The target is a single-stranded DNA-binding protein from Weeksellaceae, a member of a family that coats exposed DNA during replication and repair. The site lies mostly on its β-strands, plus a short stretch of loop.

Target sequence: MNTIVGRITRNAEISVLKNDRQVVNFSVAINDSYKTKQGERRELTTYYNCSYWISPNVAKILTKGTVVELTGRASSSAWIGKDGEIRSGLNFHTSYIQVYGGVRNVESEPKQNATQESNNPFADDTDDDLPF

The starting design, a 69-residue minibinder with two helices: SKKEIDKAEDAFIEAHTKLNAALVKLLKKEKAKNGGKASPIAKYLAEALKSLNEFEMEMVGVFMELLHQ

Structure prediction before any mutation:
């Protein structure tokens, strides 16, 4: 089991496999920076193709820019891209997801840090794009 | 029982990684021989790689269910 912490790069999607199982797919970027002996700052970004099988409903909260801590197993694989190119990448088979941004403070309450429960005049312009 | 499932998953992922790398190596050689054009063997190897990756995803799902039982 390994743990990674990173930022979601695009909204998670739900896929249905041949055997009717559902998987949540999302991508996580891990940024690392360090200084060389010459004092130059270097930056390294590693991407993981993540899967999560336990609850498809979690996809709703796995949105672009969200910081997550994932526990699971890392692996690598290669595949053929749609233009016939061989591609490779890192995979993370996720067993547990922790969302950062206030969930850490909810020890007795269900994840409740409502991001914007006071008022907001923005709810009438941006939230009107809720498609229900 | 969870220790046995964990060991089986580790062994499965390691085996998949080795098979995935071996198929890619063969596919690269086959494409180089044919000037990048698809040959029957290259097509078969590409299909095998796709099937291997699909099987890996299915089995990871099985392991995750077993570990959460």
């Amino acid at each position: 089991m390994n743990t990674i912490v990173g930022r979601i790069t695009r909204n998670a999607e739900i896929s249905v496999l041949k055997n009717d199982r559902q998987v949540v797919n999302f991508s996580v970027a891990i940024n690392d920076s360090y200084k060389t002996k010459q004092g130059e700052r270097r930056e390294l970004t590693t991407y993981y193709n993540c899967s999560y099988w336990i609850s498809p409903n979690v996809a709703k909260i796995l949105t672009k820019g969200t910081v997550v801590e994932l526990t699971g197993r890392a692996s690598s694989s290669a595949w053929i891209g749609k233009d016939g190119e061989i591609r490779s990448g890192l995979n993370f088979h996720t067993s547990y997801i922790q969302v950062y941004g206030g969930v850490r403070n909810v020890e007795s309450e269900p994840k409740q840090n409502a991001t914007q429960e006071s008022n907001n005049p923005f709810a009438d312009d941006t939230d009107d794009d809720l498609p229900f | 029982s969870k220790k046995e499932i964990d060991k089986a998953e580790d062994a499965f992922i390691e085996a998949h990684t080795k098979l995935n790398a071996a198929l890619v190596k063969l596919l690269k050689k086959e494409k180089a021989k044919n000037g990048g054009k698809a040959s029957p063997i290259a097509k078969y190897l590409a299909e095998a790689l796709k099937s291997l990756n699909e099987f890996e995803m299915e089995m990871v799902g099985v392991f995750m269910e077993l570990l959460h039982q």

Nothing was tested at the bench, so every structure and effect here is a computed prediction. The starting design had no reliable placement on the target.

## Candidate 1: M64E

With M64E, in helix 2, predicted binding was far stronger, and this became the current lead. The binder now docked in a defined way, with Glu64 lying against target Trp53, hydrogen-bonding to target Ser95 and forming a salt bridge with target Arg73. Methionine cannot supply that charge pairing, so the carboxylate probably helped fix the helix in place.

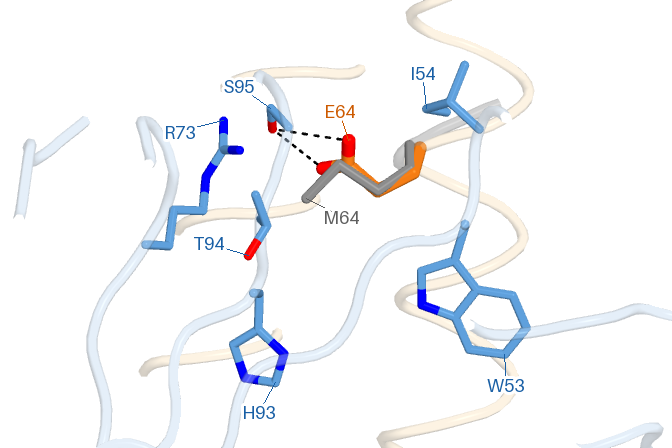
M64E, with the old side chain in gray, the new one in orange, and target residues including Trp53, Arg73 and Ser95 in blue. Only one of the repeated predictions is pictured each time, with dashes for its possible hydrogen bonds; some don't hold up in repeat predictions, and the text doesn't count them.

## Candidate 2: L27I+L49A+M57D

L27I+L49A+M57D was predicted to be severely damaging. In the lead, Leu27 on helix 1 touched target Ile86, while on helix 2 Leu49 met target Trp79 and Ile80, and Met57 met target Trp53 and Phe132. Reshaping, shrinking and charging these hydrophobic side chains left no dependable docking, though no single substitution can be blamed.

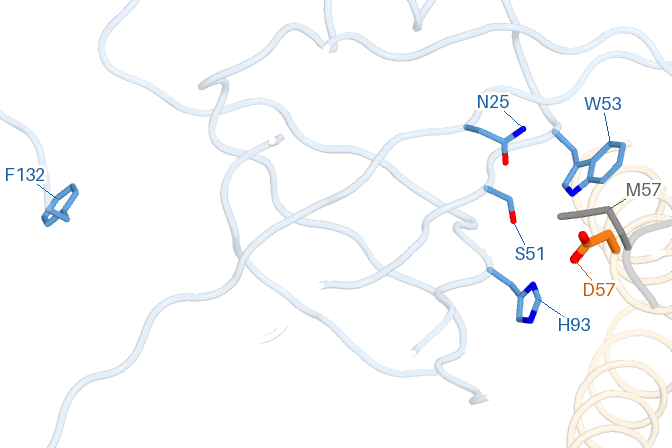
M57D beside target Trp53, His93 and Phe132.

## Candidate 3: D6E+L19A

D6E+L19A, both in helix 1, was expected to enhance affinity and was carried forward. Asp6 had formed a salt bridge with target Arg73, which Glu6 only grazed, and position 19 made no lasting contact either way. Binder Val60 gained packing against target Trp53, but the contacts do not clearly explain the improvement.

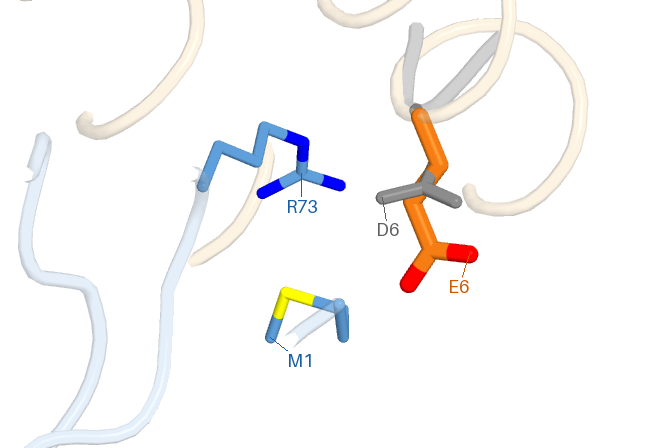
D6E with target Met1 and Arg73.

## Candidate 4: T17N

T17N, in helix 1, left predicted binding about the same and was not kept. Thr17 had brushed target Ser75 and Ser76, whereas Asn17 rested on the first and hydrogen-bonded to the backbone of the second. Lost hydrophobic contacts elsewhere may have offset that gain.

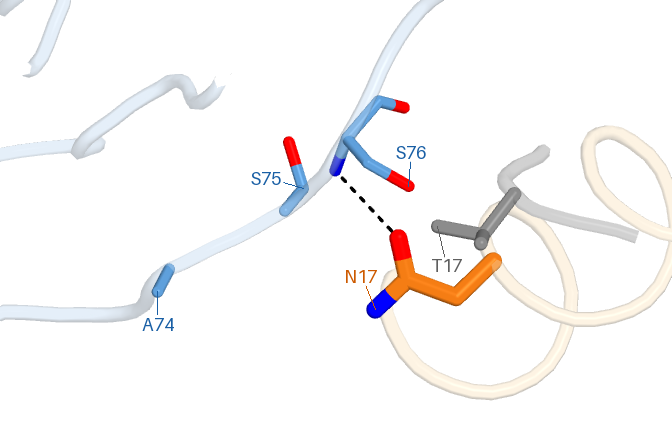
T17N near target Ala74, Ser75 and Ser76.

## Candidate 5: V60S

Predicted binding was far weaker with V60S, in helix 2. Val60 had nestled against target Trp53 and His93. Serine still touched the histidine and hydrogen-bonded to the tryptophan, but that was apparently a poor exchange for nonpolar bulk beside two rings.

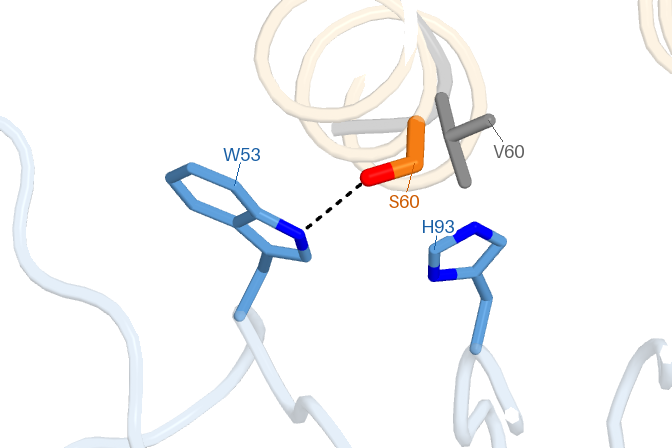
V60S with target Trp53 and His93, the old binder laid onto the new pose.

## Candidate 6: K7R+M57F

K7R+M57F was predicted to be harmful. Position 7, in helix 1, stayed clear of the target. Met57 had touched only target Trp53, while the larger Phe57 also reached target Val23, Ser51 and Phe132. Binder Glu54 lost its salt bridge to target Lys18, though the cause of the decline is uncertain.

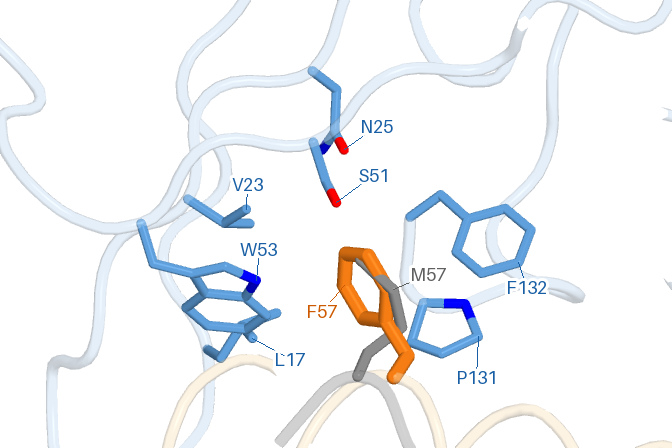
M57F among target Val23, Ser51, Trp53 and Phe132.

## Candidate 7: N53Y

The helix 2 substitution N53Y was expected to reduce affinity. Binder Asn53 had hydrogen-bonded to the backbone of target Ala78, whereas tyrosine simply leaned on target Ser77. Binder Asn20 lost its bond to the same backbone, suggesting that this strand suits compact amides better than a bulky ring.

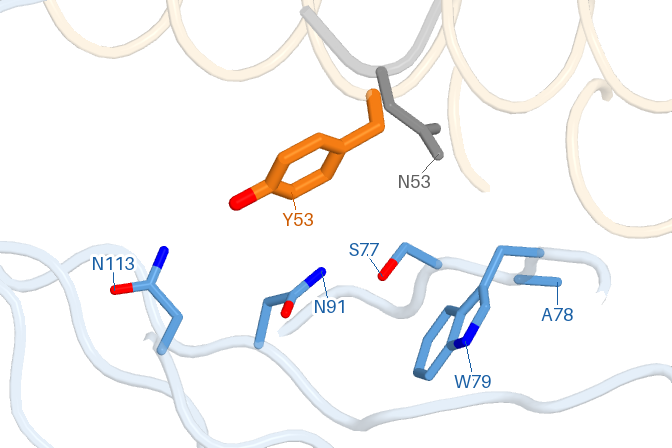
N53Y beside target Ser77, Ala78 and Trp79.

## Candidate 8: E9W

E9W, in helix 1, was predicted to be highly damaging. Glu9 had lain against target Arg73 and formed a salt bridge with it, but with tryptophan the binder could no longer be placed confidently. This candidate alone could not separate the loss of charge from the gain in bulk.

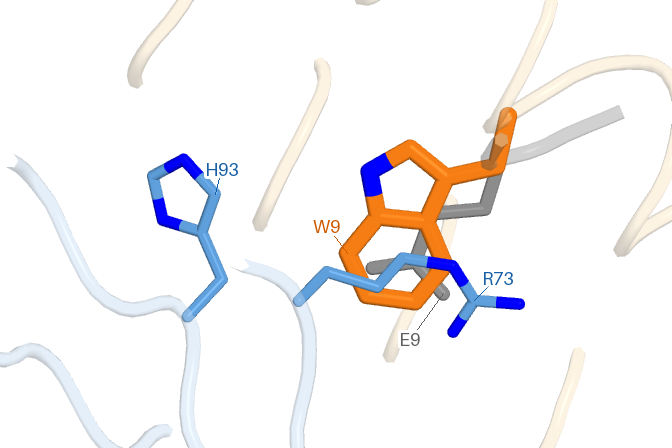
E9W with target Arg73 and His93.

## Candidate 9: K3R+E9Y+K18A

K3R+E9Y+K18A, all in helix 1, was predicted to be tolerated, with no gain, so the lead stood. Binder positions 3 and 18 had no stable target contact before or after. Tyr9 gave up the salt bridge but stayed against target Arg73, a common arrangement for an aromatic ring and an arginine.

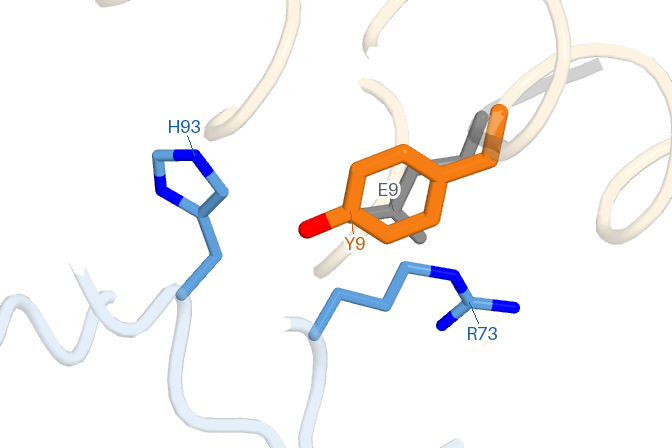
E9Y alongside target Arg73 and His93.

## Candidate 10: E9Y

On its own, E9Y made essentially no difference to predicted binding and was set aside. Tyr9 again rested on target Arg73. The salt bridge from Glu9 therefore seemed dispensable, and tryptophan's trouble was more likely its size or shape.

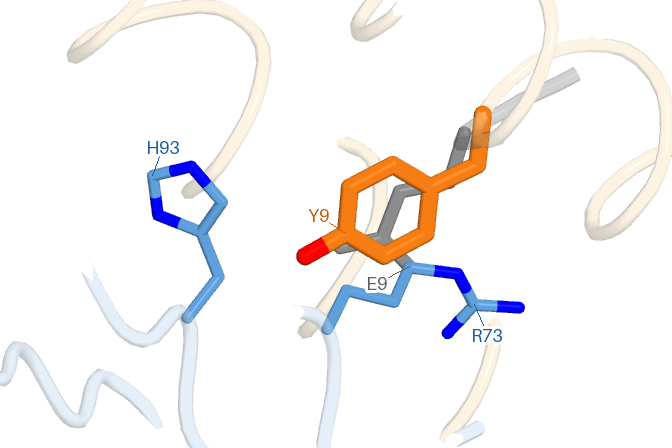
E9Y as a single substitution, with target Arg73 and His93.

## Candidate 11: L49M+M57V+H68W

Predicted binding fell steeply with L49M+M57V+H68W, all in helix 2. Met49 traded target Ile80 for Ala78, and Val57 still met target Trp53. Trp68 retained target Ile54 but lost histidine's contacts with target Ser95 and Tyr96, including a backbone hydrogen bond. Any of the three could have contributed.

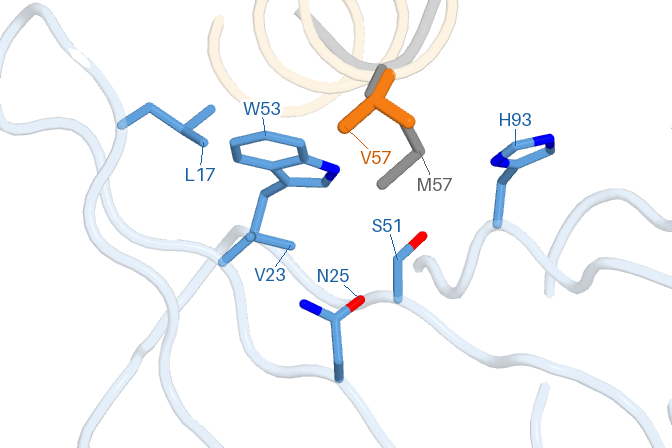
M57V near target Leu17, Val23 and Trp53.

## Candidate 12: E65M

E65M, late in helix 2, weakened predicted binding. Glu65 had formed a salt bridge with target Arg21, while methionine merely skimmed target Trp53 and Ile54. It probably surrendered a useful charge for little packing in return.

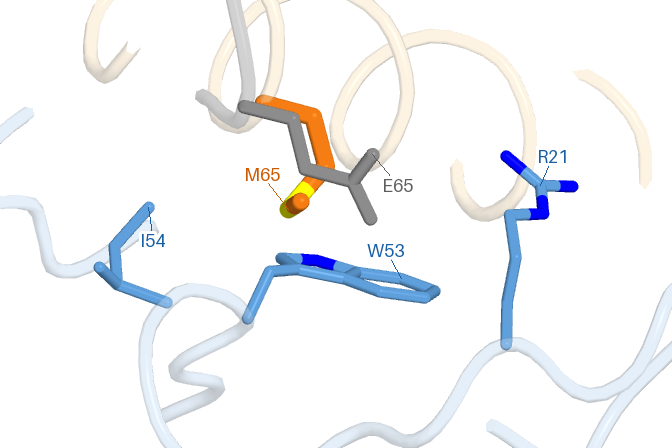
E65M with target Arg21, Trp53 and Ile54.

## Candidate 13: E56H+M57F+V60S

E56H+M57F+V60S, clustered in helix 2, was expected to reduce affinity sharply. Position 56 switched its hydrogen bond from target His93 to Ser75, Phe57 spread across the same patch as in candidate 6, and Ser60 lost touch with target Trp53. V60S is the likeliest cause, given its large effect alone.

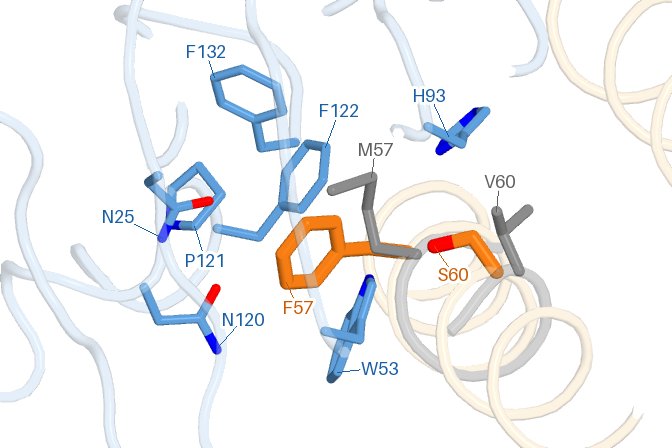
M57F+V60S with target Trp53, His93 and Phe132, the old binder overlaid on the new pose.

## Candidate 14: E6M+E9W+E64H

E6M+E9W+E64H was predicted to be very harmful. It removed three glutamates near target Arg73, of which Glu9 and Glu64 had formed salt bridges, and no convincing docking remained. Since E9W alone had done the same, the cost of the other two is unknown.

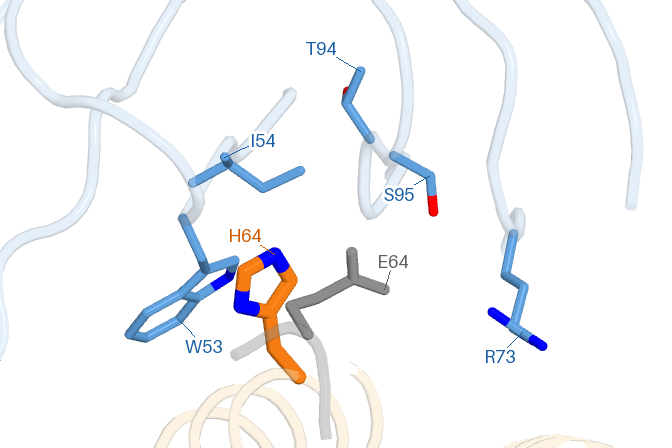
E64H among target Trp53, Arg73 and Ser95.

## Candidate 15: E9Y+T17N+M57F

Together, E9Y+T17N+M57F was predicted to be advantageous and became the current lead. Tyr9 lay on target Arg73, and Asn17 joined binder His16 and Asn20 in hydrogen-bonding to target Ser76. Phe57 kept target Trp53 and added target Leu17, a different fit from its earlier ones. None of these substitutions had improved a previous candidate, so the benefit seems to depend on their combination.

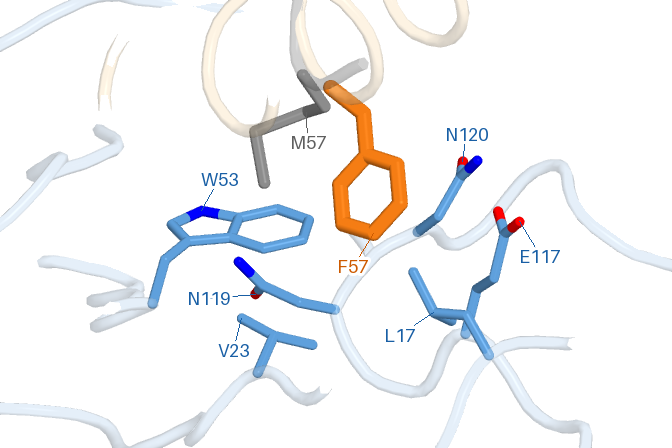
M57F with target Leu17, Val23 and Trp53, the old binder superimposed on the new pose.

## Candidate 16: L49Y

L49Y, in helix 2, made predicted binding far weaker. Leucine and tyrosine both sat against target Ala78, so the contacts offer no explanation. The larger, more polar ring may simply have fitted poorly.

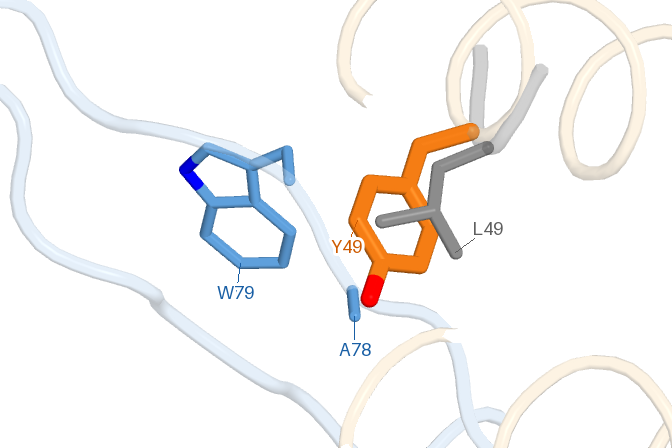
L49Y next to target Ala78 and Trp79.

## Candidate 17: A38M+E56H

A38M+E56H was predicted to be harmless but no improvement, and was not retained. Met38, in the binder's loop, made a new contact with target Ile80. His56 preserved glutamate's hydrogen bonds to target Ser75 and His93, hinting that charge is not essential there.

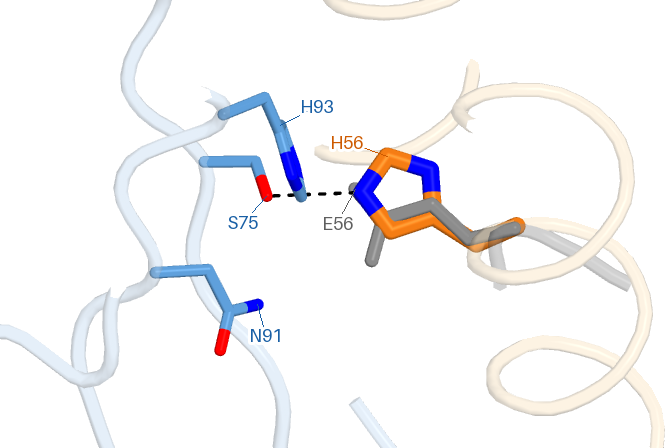
E56H with target Ser75, Asn91 and His93.

## What this target wants

The best design overall was candidate 15, which carried D6E+E9Y+T17N+L19A+M57F+M64E and had far stronger predicted binding than the start.

Final sequence: SKKEIEKAYDAFIEAHNKANAALVKLLKKEKAKNGGKASPIAKYLAEALKSLNEFEFEMVGVFEELLHQ

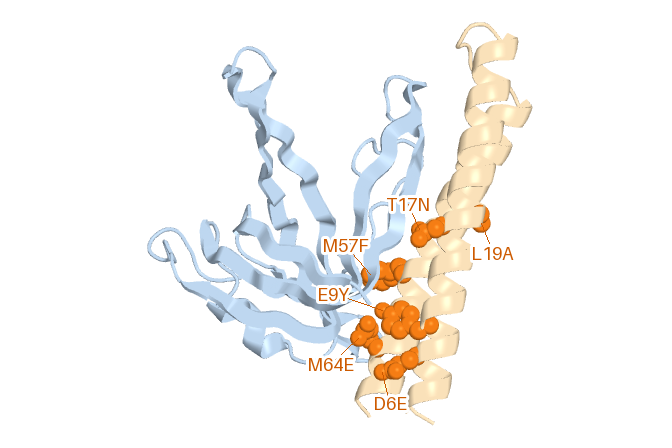
The final complex, with the target in pale blue, the binder in pale orange, and side chains that differ from the start as orange spheres.

The predictions favor a binder that gathers helix 2 around target Trp53: glutamate at 64, which also bonds to target Ser95, and a nonpolar residue such as valine at 60. Phenylalanine at 57 completes that patch, but was favored only alongside binder Tyr9 and Asn17.

Along target Ser75 to Ala78, they favor hydrogen-bonding side chains at binder positions 16, 17, 20, 53 and 56, with leucines at 27 and 49 covering nearby nonpolar surface. Target Arg73 pairs with binder Asp10 and accepts glutamate or tyrosine at 9, while target Arg21 pairs with binder Glu58. Glutamate was also preferred to methionine at 65, although its salt bridge was absent from the final complex.

The predictions argue against tryptophan at binder position 9, tyrosine at 49 or 53, and serine at 60. Extra contacts alone did not ensure stronger predicted binding, and substitutions that seemed neutral separately were worth trying together.